Substitutions in a minibinder against integration host factor subunit alpha

The target was integration host factor subunit alpha from Pseudomonadota.

Target sequence: MNSNTVTKSELIDLIFERVGLSKKESKIIVNAFFEEISNSLESGEEVKFSGFGAFNLIDKKKRPGRNPKTGESIPISARRVVAFRPSRVLKRNINM

Starting binder: EINFSKKMAEIIVSIVKELYGEEQAEKAEELIDRIANAEYNEDYGGDYVELTDEEFQLGKVIAFLALLLN

The predicted pose of the binder on its target:
């Protein structure tokens, strides 16, 4: 990763400098946040932030006549995409 | 519970600009607009917005900042 992409290191520095935690504590908090999201999504769970929305990991290209547990070859779930669903609260608050 | 108002979104975009530069701030603003105006998507049964890998990374940062600021 480089500075042209969004990385955790800038968030870690922000917490260190503005919140005043040690660098080590800042790394732990930021890393735990990102890892929890990844782990939950990979386990098939929704990651919900109350008042904001939820992330889900969705398999694209599920095809006809398979899935419901069938164990059948899903035609190359070549794309697992993250989808975000805004909460009703977010949609209301941002338009006020 | 997060209060994601227009003012909060503006603050978050400003922080993204400070941390990651103008290009990422513009992308954050666009992403926030997309999720705020998400329409029903029949493939998902809800107001879902598909995220690219870059948008997902940025969305996580936005969520983090929203929590931090509330």
């Amino acid at each position: 990763m480089n500075s042209n992409t969004v990385t955790k290191s800038e968030l870690i520095d922000l917490i260190f400098e503005r919140v005043g935690l040690s660098k080590k504590e800042s790394k732990i908090i930021v890393n735990a946040f990102f890892e929890e999201i990844s782990n939950s999504l990979e386990s098939g769970e929704e990651v919900k932030f109350s008042g904001f929305g939820a992330f889900n990991l969705i398999d694209k290209k599920k095809r006809p006549g398979r899935n419901p547990k069938t164990g059948e070859s899903i035609p190359i779930s070549a794309r697992r995409v993250v989808a975000f669903r805004p909460s009703r609260v977010l949609k209301r608050n941002i338009n006020m | 519970e997060i209060n994601f108002s227009k003012k909060m979104a503006e603050i978050i975009v400003s922080i993204v600009k400070e941390l990651y530069g103008e290009e990422q701030a513009e992308k954050a603003e666009e992403l926030i607009d997309r999720i705020a105006n998400a329409e029903y998507n029949e493939d998902y049964g809800g107001d879902y917005v598909e995220l690219t890998d870059e948008e997902f990374q940025l969305g996580k940062v936005i969520a983090f900042l929203a929590l931090l600021l509330n």

All structures and effects on binding here are model predictions, and experiments might show something different.

The first mutant was I35V, in the binder's second helix, where Ile35 lay against the target's Phe52 and Phe84. It was a better predicted binder than the start and became the running best. Val35 kept Phe84 and let go of Phe52, while binder Phe4 and Lys6 gained hydrogen bonds to target Asn93 and Met96. The shorter side chain may have let the chains settle together differently.

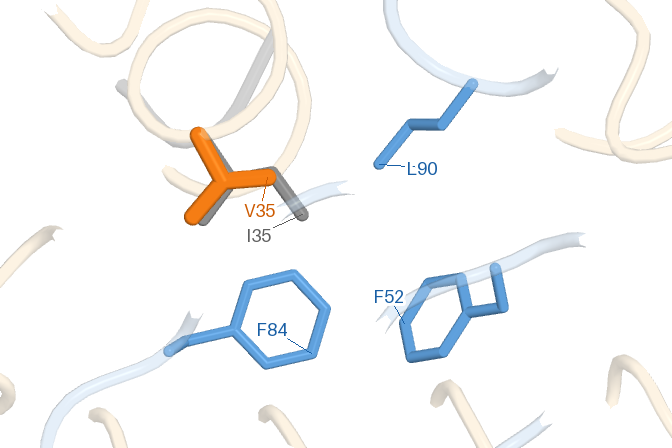
I35V near target Phe52, Phe84 and Leu90, with the old side chain gray, the new one orange and target residues blue. Dashes in these pictures mark polar contacts in a single prediction; some don't hold up in repeat predictions, and the text doesn't count them.

Next came I2P/V35I/K60M/A63L. Binder Ile2 had a backbone hydrogen bond to target Ser50, Val35 touched Phe84, and the third helix's Lys60 and Ala63 met Phe34/Ile37 and Phe49/Phe52, respectively. The combination was expected to hurt relative to the running best. Leu63 reached target Phe33, but Pro2 lost the hydrogen bond. Proline has no backbone NH to donate, a plausible cost, although the reversion at 35 could also have mattered.

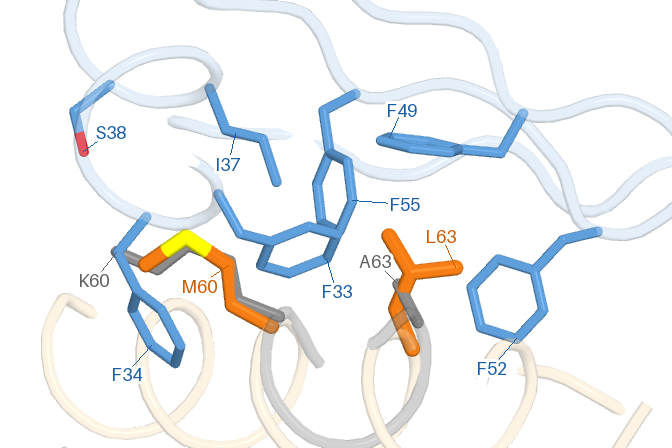
A63L and K60M with target Phe33, Phe34, Ile37, Phe49 and Phe52.

K60M was then tried alone, replacing the binder lysine that rested on target Phe34 and Ile37. This was a far poorer predicted binder. Met60 touched the same residues, so the contacts did not explain the drop. A hydrophobic neighborhood evidently did not guarantee a benefit from removing a charge.

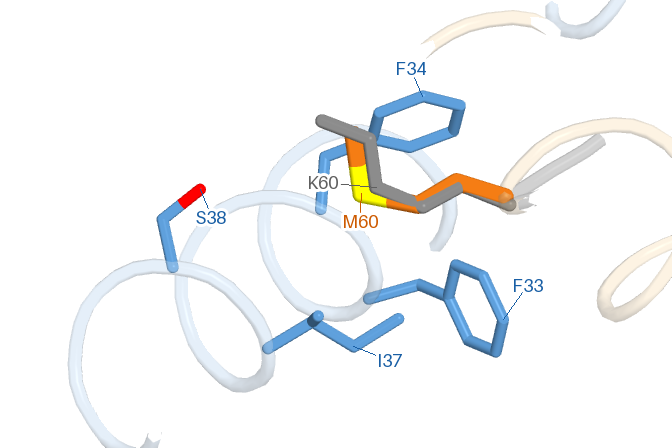
K60M beside target Phe33, Phe34, Ile37 and Ser38.

A36L enlarged a second-helix alanine that touched target Ile94 and hydrogen-bonded through its backbone to Asn95. The substitution was expected to hurt badly. Leu36 added target Leu90 but lost the Asn95 bond, suggesting that its bulk displaced the end of the target's helix.

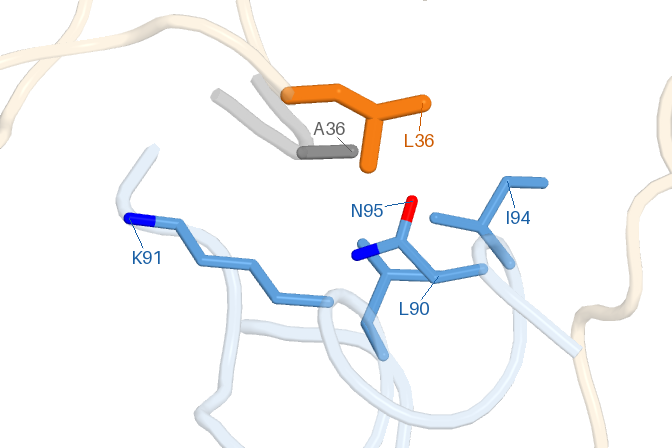
A36L with target Leu90, Lys91, Ile94 and Asn95.

In L67I, the residue replaced was a third-helix leucine nestled against target Phe33 and Phe49. Predicted binding was poorer than for the running best. Ile67 retained both partners, but isoleucine branches closer to the backbone and may have suited the helix or the aromatic surface less well.

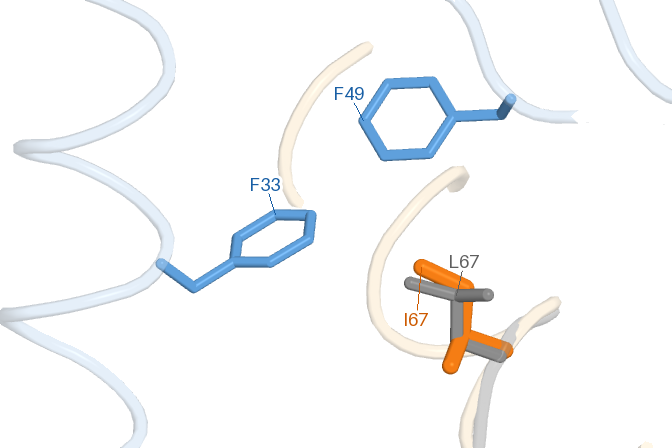
L67I against target Phe33 and Phe49.

I2F/Q24E/N37G/G59L followed. Binder Ile2 sat by target Ser50 and Gly51, Gln24 hydrogen-bonded to the Asn4 backbone, Asn37 bonded to Asn95, and Gly59 only grazed Phe52 and Phe55. Together these were expected to hurt. Phe2 and Leu59 gained aromatic neighbors and Glu24 bonded to target Thr5 instead, but the Asn95 bond vanished, as did a salt bridge between binder Glu18 and target Arg18. Those losses, or a flexible glycine in the second helix, may have outweighed the added packing.

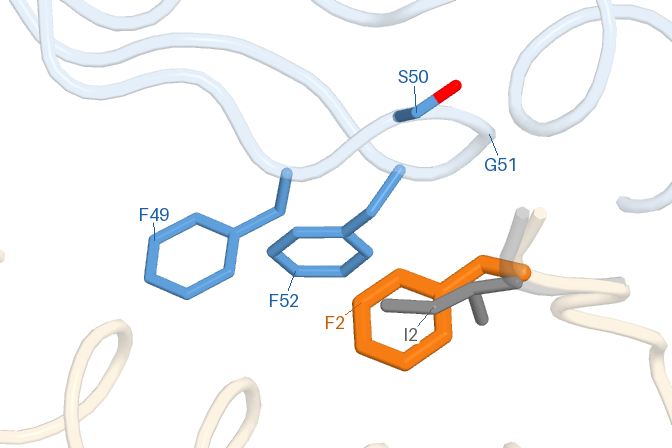
I2F alongside target Phe49, Ser50, Gly51 and Phe52.

E18A/E50Q/F56Y/V61I altered binder Glu18 and Glu50, which formed salt bridges with target Arg18 and Lys60. It also changed Phe56, seated among target Ile37, Leu41, Phe55 and Val82, and Val61, which touched Val6 and Leu11. The result was a poorer predicted binder. Tyr56 and Ile61 kept their hydrophobic partners, but both salt bridges were gone. Their loss was a likely contributor, as was placing a hydroxyl in a greasy pocket.

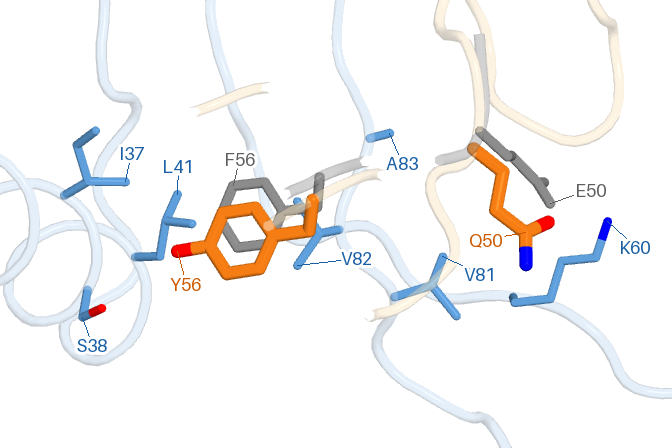
F56Y and E50Q with target Ile37, Leu41, Lys60, Val81 and Val82.

L51I/F56Y/L58E/F64M changed that pocket phenylalanine again, along with binder Leu51, which met target Phe55, Val82 and Phe84 and paired its backbone with Val82. Leu58 brushed target Val6, and Phe64 lay among Leu11, Ile15, Val30 and Phe33. This set was expected to hurt severely. The binder could not be placed reliably, leaving no new contacts to interpret. Disturbing several hydrophobic anchors together was perhaps too much.

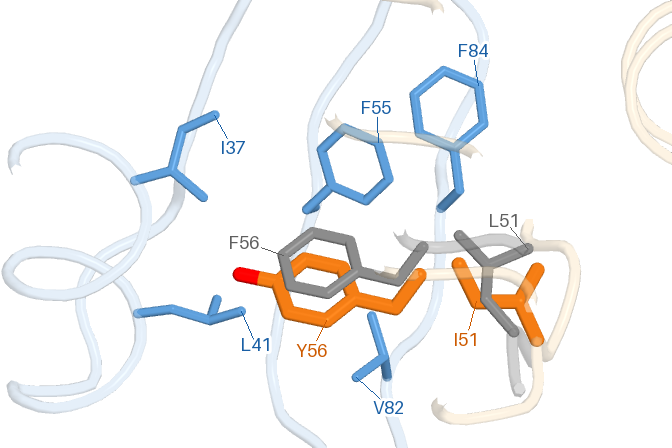
F56Y and L51I with target Ile37, Leu41, Phe55, Val82 and Phe84.

Q57E put a charge on a third-helix position whose glutamine contacted target Val6. The mutant was a poorer predicted binder, with Glu57 shifted toward target Thr5. Since the two side chains are nearly the same shape, the cost may have come from a carboxylate with no positive partner.

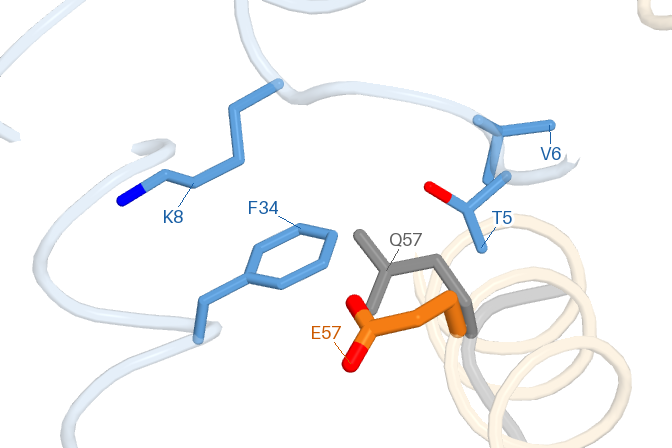
Q57E near target Thr5, Val6, Lys8 and Phe34.

In D43W/E50F/F56A/V61F, the binder's loop residues Asp43 and Glu50 had both been salt-bridged to target Lys60, while Phe56 filled its pocket and Val61 met Val6 and Leu11. Predicted binding fell far below the running best. Trp43, Phe50 and Phe61 found target Arg63, Ala83 and Val30, respectively, but the bridges were lost and Ala56 reached only Val82. New surface contacts probably could not compensate for an emptied pocket and lost charge pairing.

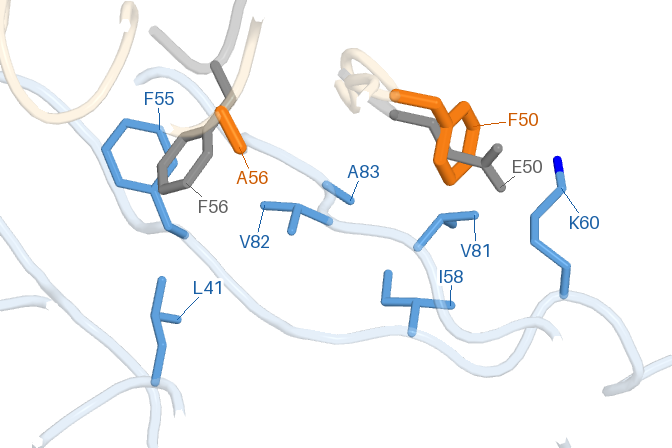
E50F and F56A with target Leu41, Phe55, Lys60, Val82 and Ala83.

V49F changed a binder loop residue whose contact was a backbone hydrogen bond to target Phe84. It was expected to hurt considerably. Phe49 kept that bond and found no new partner, so its contacts gave no clear explanation. The bulky ring might have disturbed the binder's own loop.

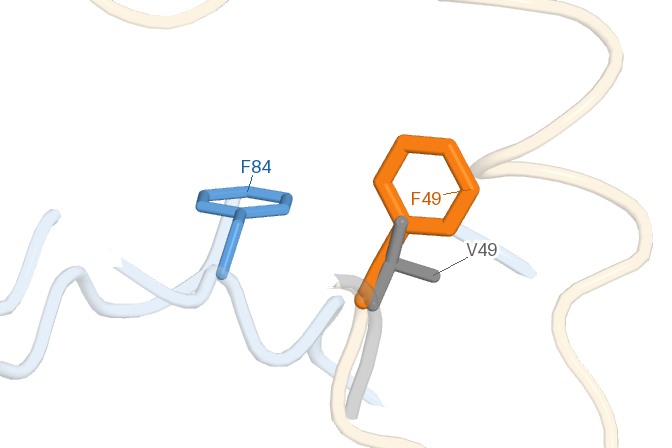
V49F next to target Phe84.

With S5K, a binder serine that only skimmed target Asn93 and Ile94 became lysine. This made a poorer predicted binder. Lys5 was just as loosely engaged, adding length and charge without a partner, and the reason for the decline remained unclear.

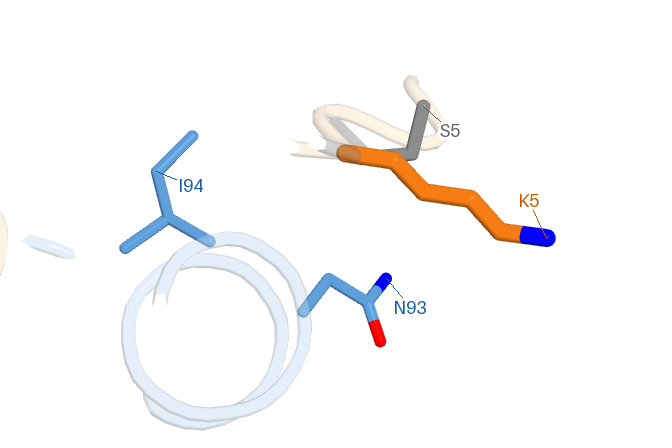
S5K near target Asn93 and Ile94.

Q24L/Y48F/F56Y/F64Y involved binder Gln24, bonded to the target's Asn4 backbone, Tyr48, lying over Ala83 and Arg85, and the anchors Phe56 and Phe64. The substitutions were expected to hurt as a group. Leu24 lost the hydrogen bond, Phe48 and Tyr56 kept their neighbors, and Tyr64 traded target Val30 for Ile29. Hydroxyls in hydrophobic sites were a possible cause, though none was tested alone.

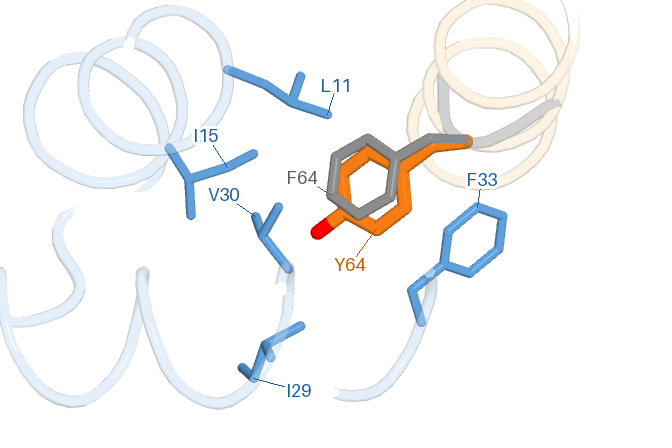
F64Y among target Leu11, Ile15, Ile29, Val30 and Phe33.

N3Q/E18K/L19Y/V61A came next. Binder Asn3 bonded to target Asn93, Glu18 paired with Arg18, Leu19 touched Glu10 and Leu14, and Val61 touched Val6 and Leu11. This mutant was a much poorer predicted binder. Gln3 kept its bond and Tyr19 added one to target Glu17, but Lys18 faced a like charge and Ala61 hardly reached the target. Repulsion and looser packing probably dominated.

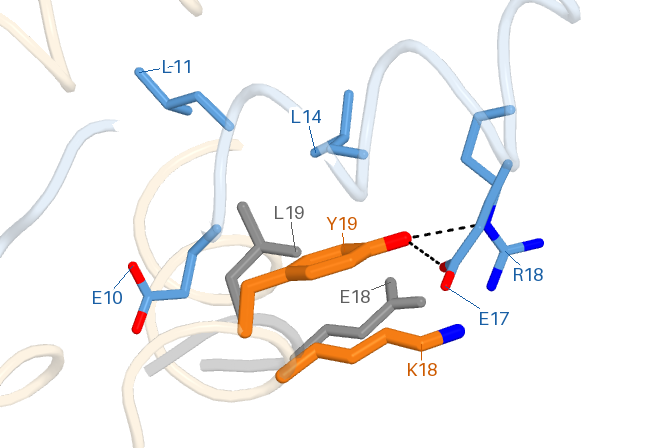
L19Y and E18K with target Glu10, Leu14, Glu17 and Arg18.

E1S/Y44L/G59L/A63T replaced binder Glu1, beside target Ser50 and Gly51; Tyr44, on Ile58; Gly59, scarcely meeting Phe52 and Phe55; and Ala63, against Phe49 and Phe52. The combination was expected to help and became the running best. Ser1 made little contact and Leu44 kept Ile58, while Leu59 settled against target Phe55 and Phe84 and Thr63 added Phe33. Binder Tyr48 also gained a hydrogen bond to target Asn56. Better filling of the aromatic surface was a reasonable explanation, but no substitution was isolated, and G59L had also appeared in a poorer mutant.

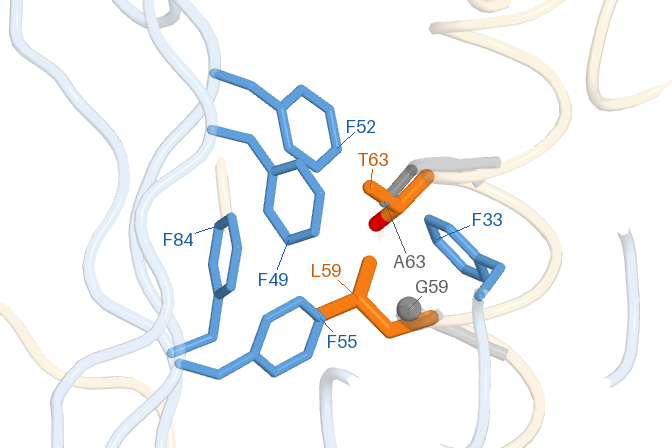
A63T and G59L with target Phe33, Phe49, Phe52, Phe55 and Phe84.

On that new background, Q24T shortened the binder glutamine that bonded to the target's Asn4 backbone and touched Val6. Predicted binding was essentially unchanged, and the running best stayed. Thr24 lost the bond and only brushed Val6, suggesting that this contact contributed little.

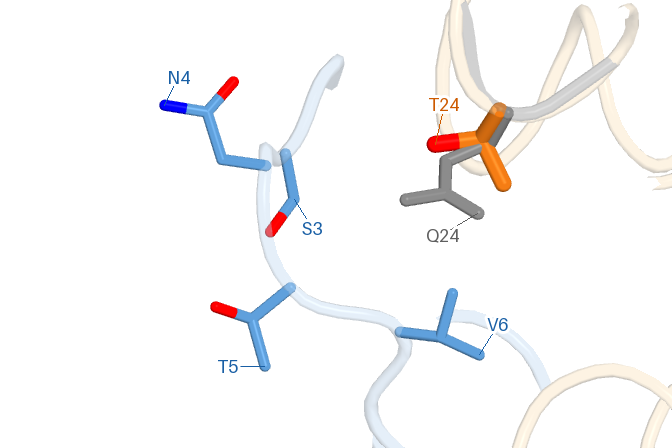
Q24T near target Ser3, Asn4, Thr5 and Val6.

Y20V/A38V/V49Q/K60E changed binder Tyr20, which touched target Val6 and Glu10 and bonded to the Thr7 backbone, and Ala38, which touched Pro86 and bonded to Lys91. It also replaced Val49, paired with target Phe84, and Lys60, against Phe34 and Ile37. The mutant was predicted to bind about as well as the running best and was not kept. Val20 moved toward target Asn4 and Thr5, the Thr7 and Lys91 bonds disappeared, and Gln49 and Glu60 preserved the old contacts. Gains and losses may have cancelled, but position 60 apparently did not require a positive charge in this setting.

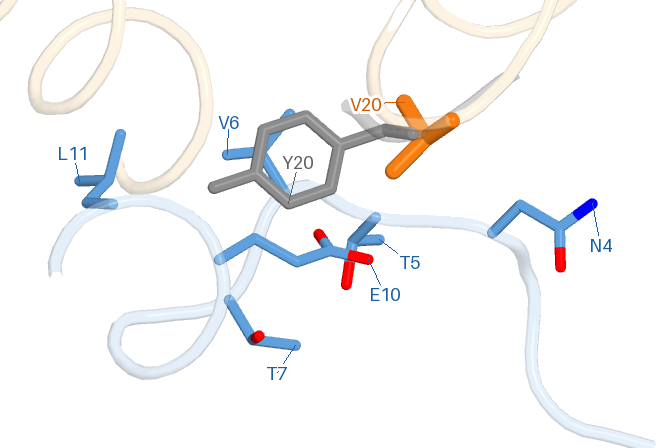
Y20V with target Asn4, Thr5, Val6, Thr7 and Glu10.

The best design overall was E1S/I35V/Y44L/G59L/A63T, a far better predicted binder than the start, with a confidently modelled interface.

Final binder: SINFSKKMAEIIVSIVKELYGEEQAEKAEELIDRVANAEYNEDLGGDYVELTDEEFQLLKVITFLALLLN

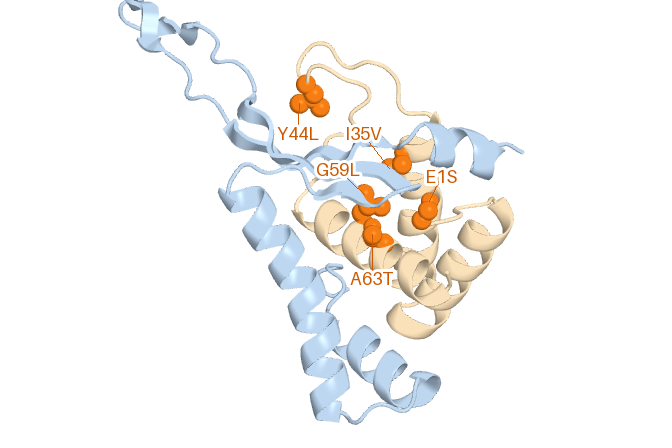
The final complex, with the target pale blue, the binder pale orange and side chains that differ from the start as orange spheres.

For this target, the predictions favored a closely fitted hydrophobic face on the binder's third helix. Phe56 occupied the target's Ile37/Leu41/Phe55/Val82 pocket, Phe64 and Val61 covered the surface around Leu11, and Leu67 met Phe33 and Phe49. Leu59 and Thr63 filled out the aromatic patch, though their support came only from a combination. Beside this helix, binder Val49 and Leu51 paired their backbones with target Phe84 and Val82, Ile2 did so with Ser50, and the acidic Asp47 and Glu50 met target Lys91 and Lys60.

The predictions also favored compact side chains at binder positions 35 and 36, serine over lysine at 5, and glutamine over glutamate at 57, while position 24 tolerated threonine. They argued against leucine at 36, phenylalanine at 49, methionine at 60 and isoleucine at 67. With less certainty, because these came in groups, they disfavored replacing Phe56 or Phe64, removing salt bridges, or setting a positive charge opposite target Arg18.